A nanobody against the bacterial manganese transport regulator

Target sequence: METTPATETTPAIQDYLGAIYDLAGSDKPVIGARLARYMHLSAPSIAEALRRMRKDGYVRVEGRKEIRLTSKGLDIAETMARRHRLLERWLTDVLGLDWARAHDEAHRLEHALSPVVEERLAKMLGMPSTCPHGNPIPGMPAPEAHHPIPLSQAVSGQTLVVDRITEEAEADRQLLRFLWESGIRPGVRLTVREVAPYAGTISVQIEGRTITMGLAASHKIWVYDPQEPEPKTRDRRTRAAKARH

Starting nanobody, numbered sequentially along the chain: QVQLQESGGGLVQAGGSLRLSCAASGRTSSIYLMGWFRQAPGKEREFVATVDLDDDIIVYADFVKGRFTLSRDNAKNMVYLQMNSLKPEDTAVYYCGAARSALVETAAANYDYWGQGTQVTVSS

The predicted pose of the binder on its target:
Amino acid sequence: METTPATETTPAIQDYLGAIYDLAGSDKPVIGARLARYMHLSAPSIAEALRRMRKDGYVRVEGRKEIRLTSKGLDIAETMARRHRLLERWLTDVLGLDWARAHDEAHRLEHALSPVVEERLAKMLGMPSTCPHGNPIPGMPAPEAHHPIPLSQAVSGQTLVVDRITEEAEADRQLLRFLWESGIRPGVRLTVREVAPYAGTISVQIEGRTITMGLAASHKIWVYDPQEPEPKTRDRRTRAAKARH
Amino acid sequence: QVQLQESGGGLVQAGGSLRLSCAASGRTSSIYLMGWFRQAPGKEREFVATVDLDDDIIVYADFVKGRFTLSRDNAKNMVYLQMNSLKPEDTAVYYCGAARSALVETAAANYDYWGQGTQVTVSS
Repeated sequence: METTPATETTPAIQDYLGAIYDLAGSDKPVIGARLARYMHLSAPSIAEALRRMRKDGYVRVEGRKEIRLTSKGLDIAETMARRHRLLERWLTDVLGLDWARAHDEAHRLEHALSPVVEERLAKMLGMPSTCPHGNPIPGMPAPEAHHPIPLSQAVSGQTLVVDRITEEAEADRQLLRFLWESGIRPGVRLTVREVAPYAGTISVQIEGRTITMGLAASHKIWVYDPQEPEPKTRDRRTRAAKARH
Repeated sequence: QVQLQESGGGLVQAGGSLRLSCAASGRTSSIYLMGWFRQAPGKEREFVATVDLDDDIIVYADFVKGRFTLSRDNAKNMVYLQMNSLKPEDTAVYYCGAARSALVETAAANYDYWGQGTQVTVSS
């Protein structure tokens, strides 16, 4: 594996910073337990890595447990997230890999991607705003803003559009494969058929097919009402991009 | 591997309360659900309650009807089941389970790891 010549960080540190960045995009604090689960690493490994990144000025810990990126850490994390998400876009849209495979291959390639190749890749892809999962690509044009909610909070009879799949879902390989095979992807229209809270399931219909999933899984799929006005008074006639809120 | 250890079971009179605890150890970073199932003699293991460790979404079985409350201590990989207004039909061995996928939280087949169980007996 080849690292970027201009960086003094290792692939391991780049992975930690990218993961913290990914998790910080939610409304939940980034704590060691979330990071360990997301990265499939042990608590002792996370604790040791955090001590080193804190000493080297990449992260800080606020209060007793919240992990925050410094500006130094954020620069690296945004670069890694941009490279990862551009690669995922290329691997899925051009090379036709499924999400689980594209995620793994993007992870292998991102550490070796140079700024020249990164720029050419972004241009070739048409300066995409989001990755295949609907998450914004740092440094690209802003995606269209919406008011997304978790699918788990939708009501029977609603017709909604998939906005994004959460970062936590990407770490669940079984869930990620299920979503790919079911056709649950950003931009897809679905109709909520049944919400059964005590049974722990939700059923949706996509182009005549009924798909049933667990409530916890459905919480990791975010959807919006295409008839609802865009937030922050943006003109709906000029927008087609998805946004994360 | 993940190891699960239950505690807190016992004998209680109808209308009483018990609090069950489950501690997870080992490679806990790979689990997405932790929850409780129960098994009465001669019956299949029945879903009680579970929590998604990423989003804190909790699902309860219909028979719970607000009598049980699931909570957790994220820092300690602990989940708790507060059982109130206990009935004789709640008598069972209660098992803690953990799953490596959040896909189907109510199906025992989705759970990869199990504790040894703790007996709850509710006398009339």

All structures and binding effects described here are predicted by computation, not measured.

Candidate 1. A102T, in the binder's CDR3, makes predicted affinity much lower. A102 hydrogen bonds through its backbone to target D172. Threonine adds a branched side chain beside that bond, but the variant cannot be placed reliably on the target, so the cause is unclear. The starting sequence remains the working design.

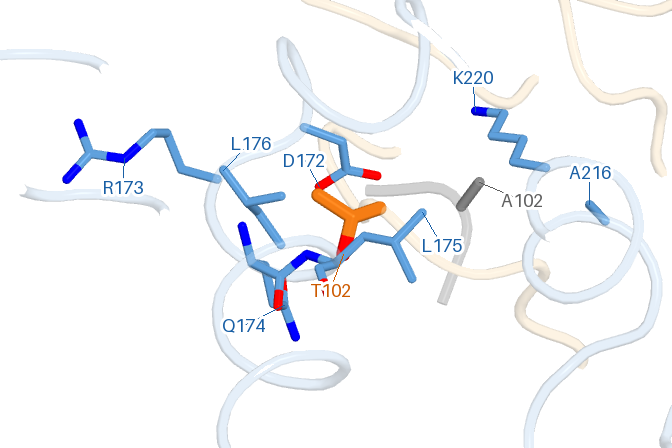
A102T overlaid on the earlier pose near target D172 and K220, with the old side chain gray, the new one orange and target residues blue. In every panel, a dashed line is a polar contact in that particular model; the discussion ignores those that don't recur across predictions.

Candidate 2. With S29F in CDR1, computed binding goes up sharply. Serine touches target H40 and L41 and hydrogen bonds to the L41 backbone. Phenylalanine gives up that bond but extends the contact to target A36 and S42, so broader nonpolar coverage probably helps. Elsewhere, binder D55 gains salt bridges to target K28 and K220, while binder D54 loses its bridge to K220. This becomes the working design.

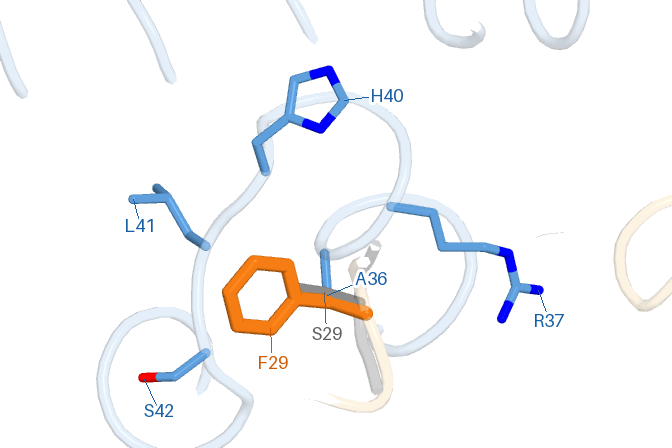
S29F beside target A36, H40, L41 and S42.

Candidate 3. A102T, now alongside F29, is predicted to be severely damaging. Threonine keeps the backbone hydrogen bond to target D172 and adds another to the same residue, while binder L53 regains contact with target R37. These gains do not explain the drop, and the working design keeps A102.

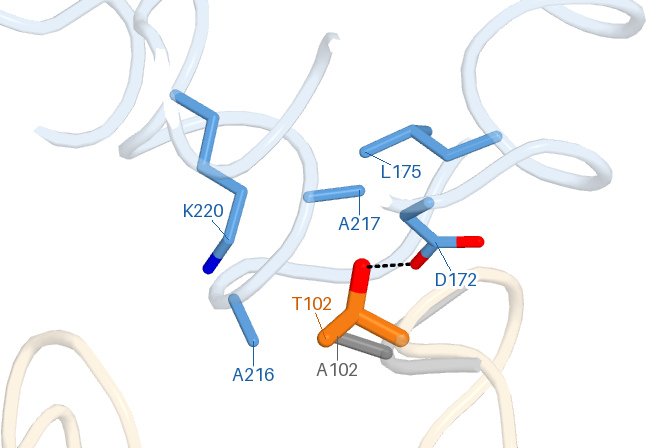
A102T with target D172, L175, A216 and K220.

Candidate 4. S101P+E105D+N110Q, all in CDR3, sends computed binding far down. S101 hydrogen bonds to target D172, E105 bonds to the backbone of target L215 and A216, and N110 only grazes target Q174. Proline removes a hydroxyl and constrains the loop, and aspartate has less reach than glutamate. Either could matter, but no dependable complex emerges. The mutations are dropped.

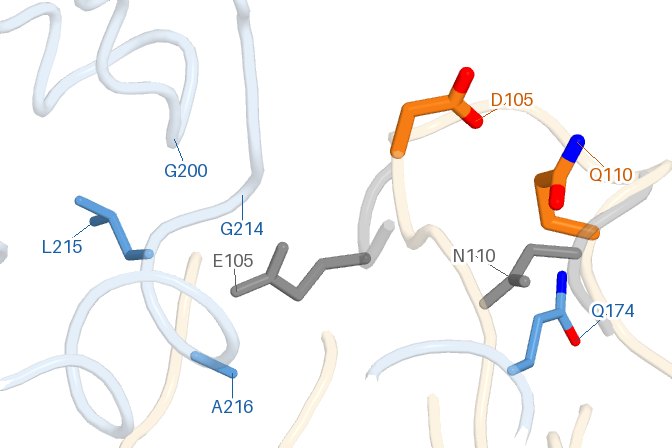
E105D and N110Q overlaid on the earlier pose near target Q174, L215 and A216.

Candidate 5. For F29Y+D52W, predicted affinity is far lower. Tyrosine adds a hydroxyl to the ring lying against target H40 and L41. In CDR2, tryptophan replaces an aspartate that touches target A216 and forms a salt bridge with target K220. The binding geometry is uncertain and the two effects cannot be separated, so neither mutation is kept.

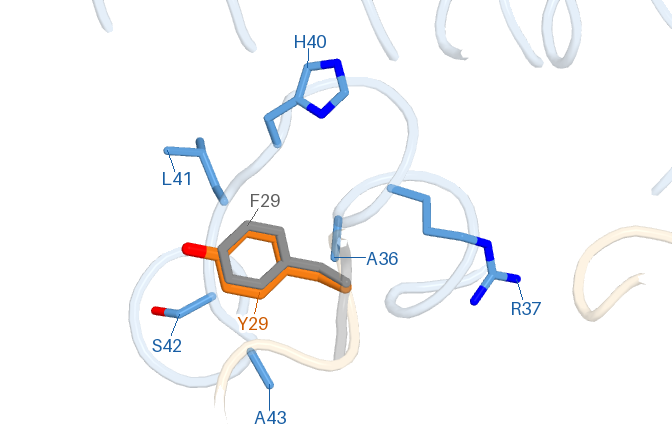
F29Y overlaid on the earlier pose beside target A36, H40, L41 and S42.

Candidate 6. Y32W+D54N+D55N is predicted to be highly damaging. Y32, in CDR1, rests against target R37 and D172 and hydrogen bonds to the backbone of target A171. Binder D54 pairs with target R37, and binder D55 with target K28 and K220. Asparagine cannot form those salt bridges, and tryptophan lacks the tyrosine hydroxyl. Both are plausible costs, though the model finds no convincing placement. The working design stands.

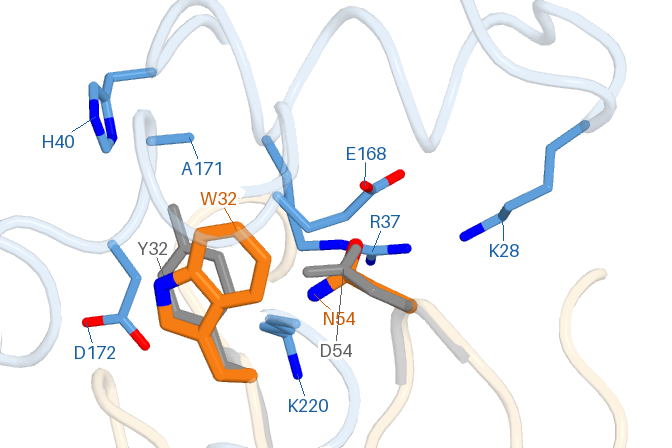
Y32W and D54N overlaid on the earlier pose among target K28, R37, A171 and D172.

Candidate 7. Computed binding falls steeply with L103Y+E105L. L103 makes a hydrophobic contact with target F178, where a larger, more polar tyrosine may fit poorly. Leucine at 105 cannot make glutamate's hydrogen bonds to the backbone of target L215 and A216. With the complex unresolved, neither mutation can be singled out, and both are discarded.

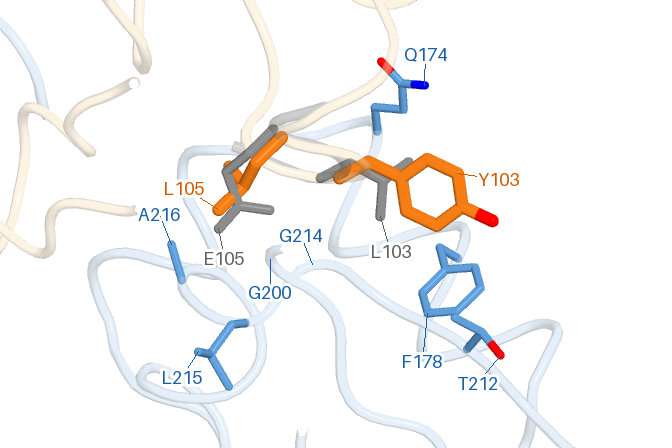
L103Y and E105L near target F178, G214, L215 and A216.

Candidate 8. D52W alone leaves predicted affinity much lower, so it could account for the result of candidate 5 without F29Y. The salt bridge to target K220 is no longer possible, and a bulky ring takes the place of a short side chain beside target A216. Crowding is a reasonable inference, though no reliable structure confirms it. D52 stays.

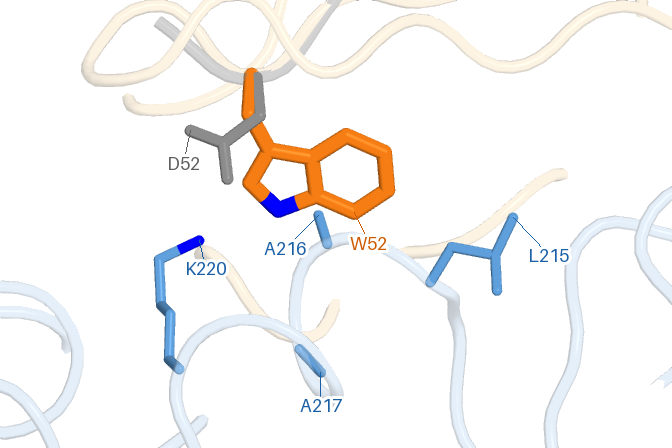
D52W overlaid on the earlier pose next to target A216 and K220.

Candidate 9. Y32K+R100N+S101Y is predicted to be very damaging. Lysine replaces the ring against target R37 with a positive charge that may repel it. R100 only brushes target D172, whereas S101 hydrogen bonds to it, and tyrosine is unlikely to fit as serine does. The variant has no well-defined binding mode and is set aside.

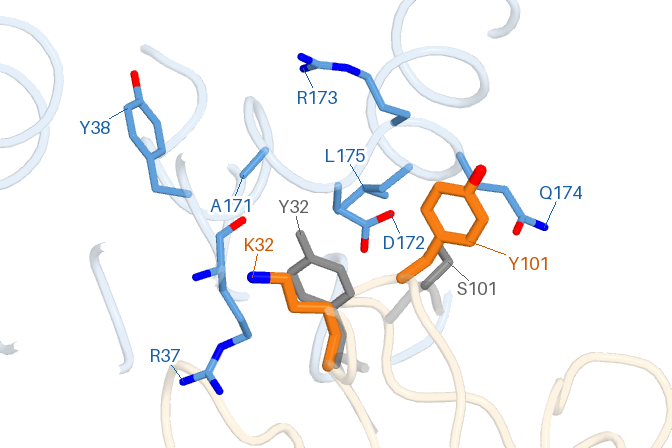
S101Y and Y32K overlaid on the earlier pose around target R37, D172 and Q174.

Candidate 10. With E105M+T106S in CDR3, predicted affinity is higher. Methionine gives up glutamate's hydrogen bonds and lies against target L215 and A216, a nonpolar helical surface that plausibly suits its flexible, uncharged chain. T106 hardly reaches target A199, while serine hydrogen bonds to its backbone. The salt bridge to target K220 also passes from binder D55 back to D54. The mutations share the credit and enter the working design together.

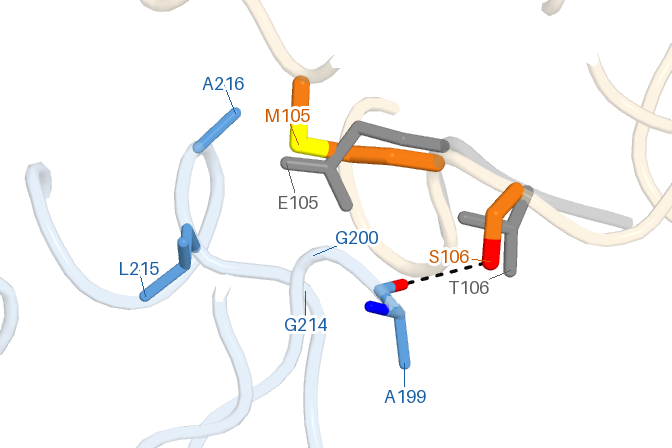
E105M and T106S beside target A199, L215 and A216.

Candidate 11. S101N drives computed binding far down. Serine hydrogen bonds to target D172 and touches target Q174. The variant docks differently, with asparagine only skimming target R54, V61 and R64. Since asparagine is also polar, the small size of serine may be what suits the original site. S101 is retained.

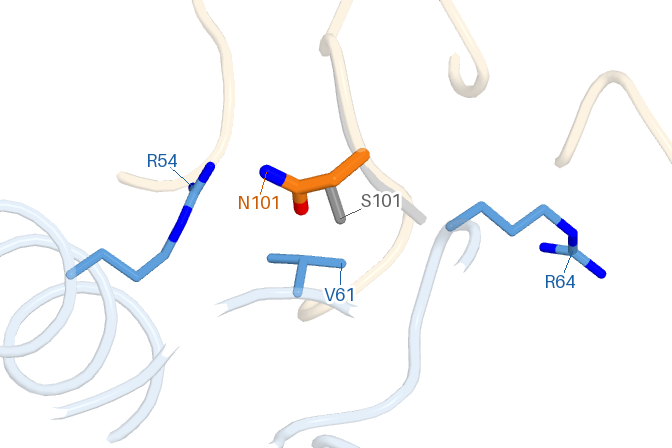
S101N near target R54, V61 and R64, with the old binder overlaid on the new pose.

Candidate 12. F29S+A102T+A107D is predicted to be advantageous. Serine at 29 touches target R37 in place of the patch around target H40 and L41. Position 102 trades its backbone bond to target D172 for threonine contacts with target A216 and A217. Position 107 has no consistent target contact before or after. Binder Y32 loses hydrogen bonds to target H40 and A171, and binder D52 loses its bridge to target K220, so the contacts do not readily explain the gain. A102T was damaging alone and F29 was helpful earlier, which suggests that their effects depend on the surrounding sequence. All three mutations join the working design.

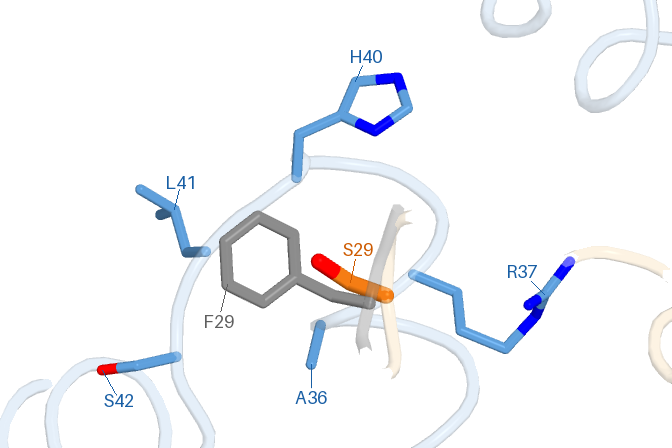
F29S with target A36, R37, H40 and L41.

Candidate 13. Predicted affinity is much lower for V59R+R100T+M105L. V59, in CDR2, sits against target G200, where a long, charged arginine may be hard to accommodate. R100 has only a marginal contact with target Q174. Leucine keeps position 105 nonpolar but may follow the surface of target G214, L215 and A216 less well than unbranched methionine. No trustworthy complex tests these ideas, and the mutations are rejected.

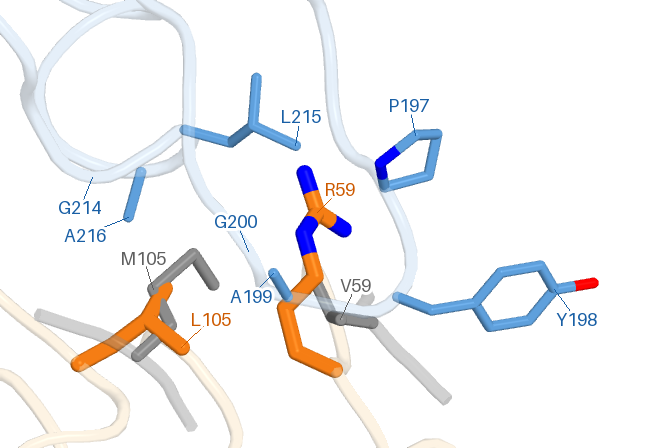
V59R and M105L near target G200, L215 and A216.

Candidate 14. Under S29F+D54E+D55E, computed binding goes down heavily. Phenylalanine returns to target H40, L41 and S42, and binder Y32 recovers its hydrogen bonds. E55 keeps the salt bridge to target K28. E54 still pairs with target K220 but loses aspartate's bridge to target R37 and its backbone bond to K28. Both positions remain near the like charge of target E168. The longer acids may fit this charged cluster less well, though S29F could also contribute in this background. The working design is unchanged.

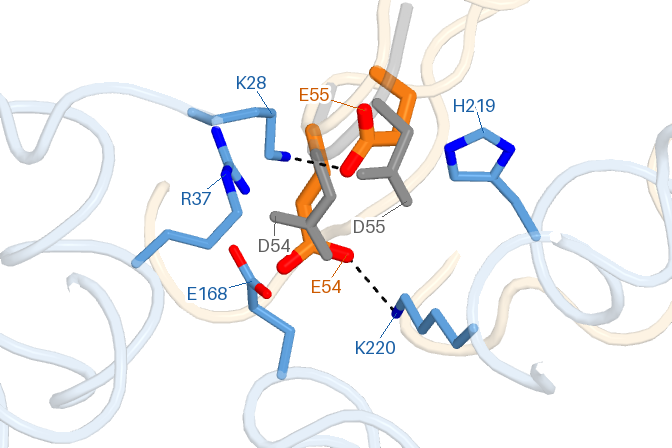
D54E and D55E among target K28, R37, E168 and K220.

Candidate 15. D52Y+L53I+L103R is predicted to be strongly damaging. Tyrosine puts a large ring beside target A216, much as D52W did. L53 makes only faint contact with target R37. L103 rests against target F178 and shares a backbone hydrogen bond with target G214, and arginine brings a charge into that hydrophobic contact. The placement is too uncertain to apportion the loss, and nothing carries forward.

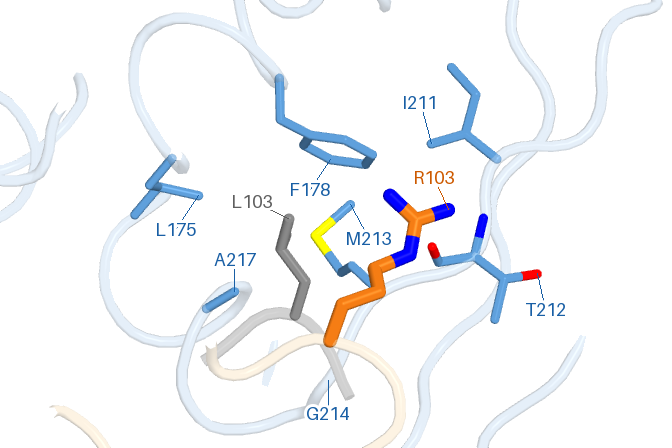
L103R overlaid on the earlier pose near target F178 and G214.

Candidate 16. S29L+S101Q gives far lower predicted affinity. S29 touches target R37, and S101 now only grazes target Q174. Both replacements are larger, and the result echoes S101N, but these light contacts do not explain it and no credible complex forms. Both serines stay.

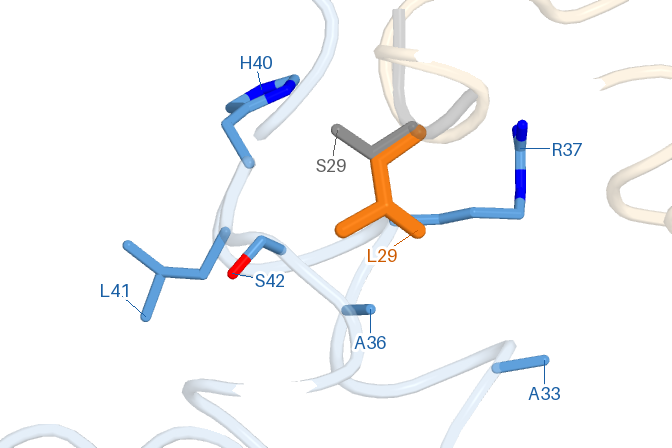
S29L overlaid on the earlier pose beside target R37, H40 and L41.

The best design overall is candidate 12, which differs from the start by A102T+E105M+T106S+A107D. Its predicted affinity is much higher than the starting nanobody's, and its interface is modelled with confidence.

Final sequence: QVQLQESGGGLVQAGGSLRLSCAASGRTSSIYLMGWFRQAPGKEREFVATVDLDDDIIVYADFVKGRFTLSRDNAKNMVYLQMNSLKPEDTAVYYCGAARSTLVMSDAANYDYWGQGTQVTVSS

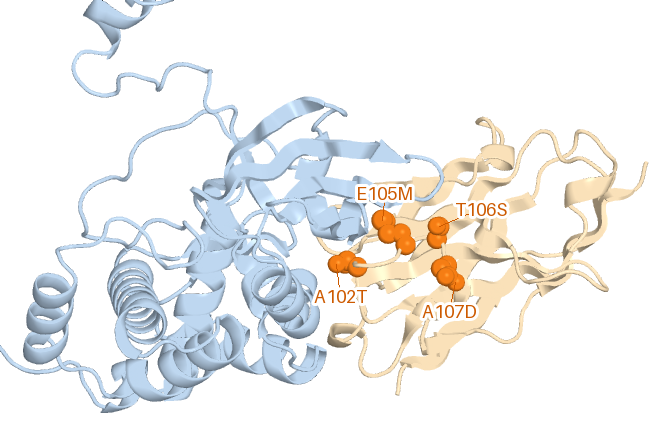
The final complex, with the target pale blue, the binder pale orange and side chains that differ from the start as orange spheres.

The predictions favor a binder with short acidic side chains in CDR2 and compact, mostly nonpolar contacts from CDR3. Binder D54 pairs with target R37 and K220, and binder D55 with target K28. In CDR1, Y32 lays an aromatic ring against target R37 and D172. Binder L103 meets target F178, while binder I57, T102 and M105 cover the helical surface around target A216. Binder S106 hydrogen bonds to the backbone of target A199, with binder V59 and D62 touching the neighboring G200 and Y198.

The predictions also favor keeping the binder's small D52 and S101, since single replacements with larger residues are very damaging at both. Neutralizing or lengthening D54 and D55, replacing Y32, and putting tyrosine or arginine at 103 or leucine at 105 all look unfavorable, though these were tested only in combinations. Positions 29 and 102 appear to depend on context: the predictions favor phenylalanine at 29 in the starting sequence, and threonine at 102 only in the design that also carries S29, M105, S106 and D107.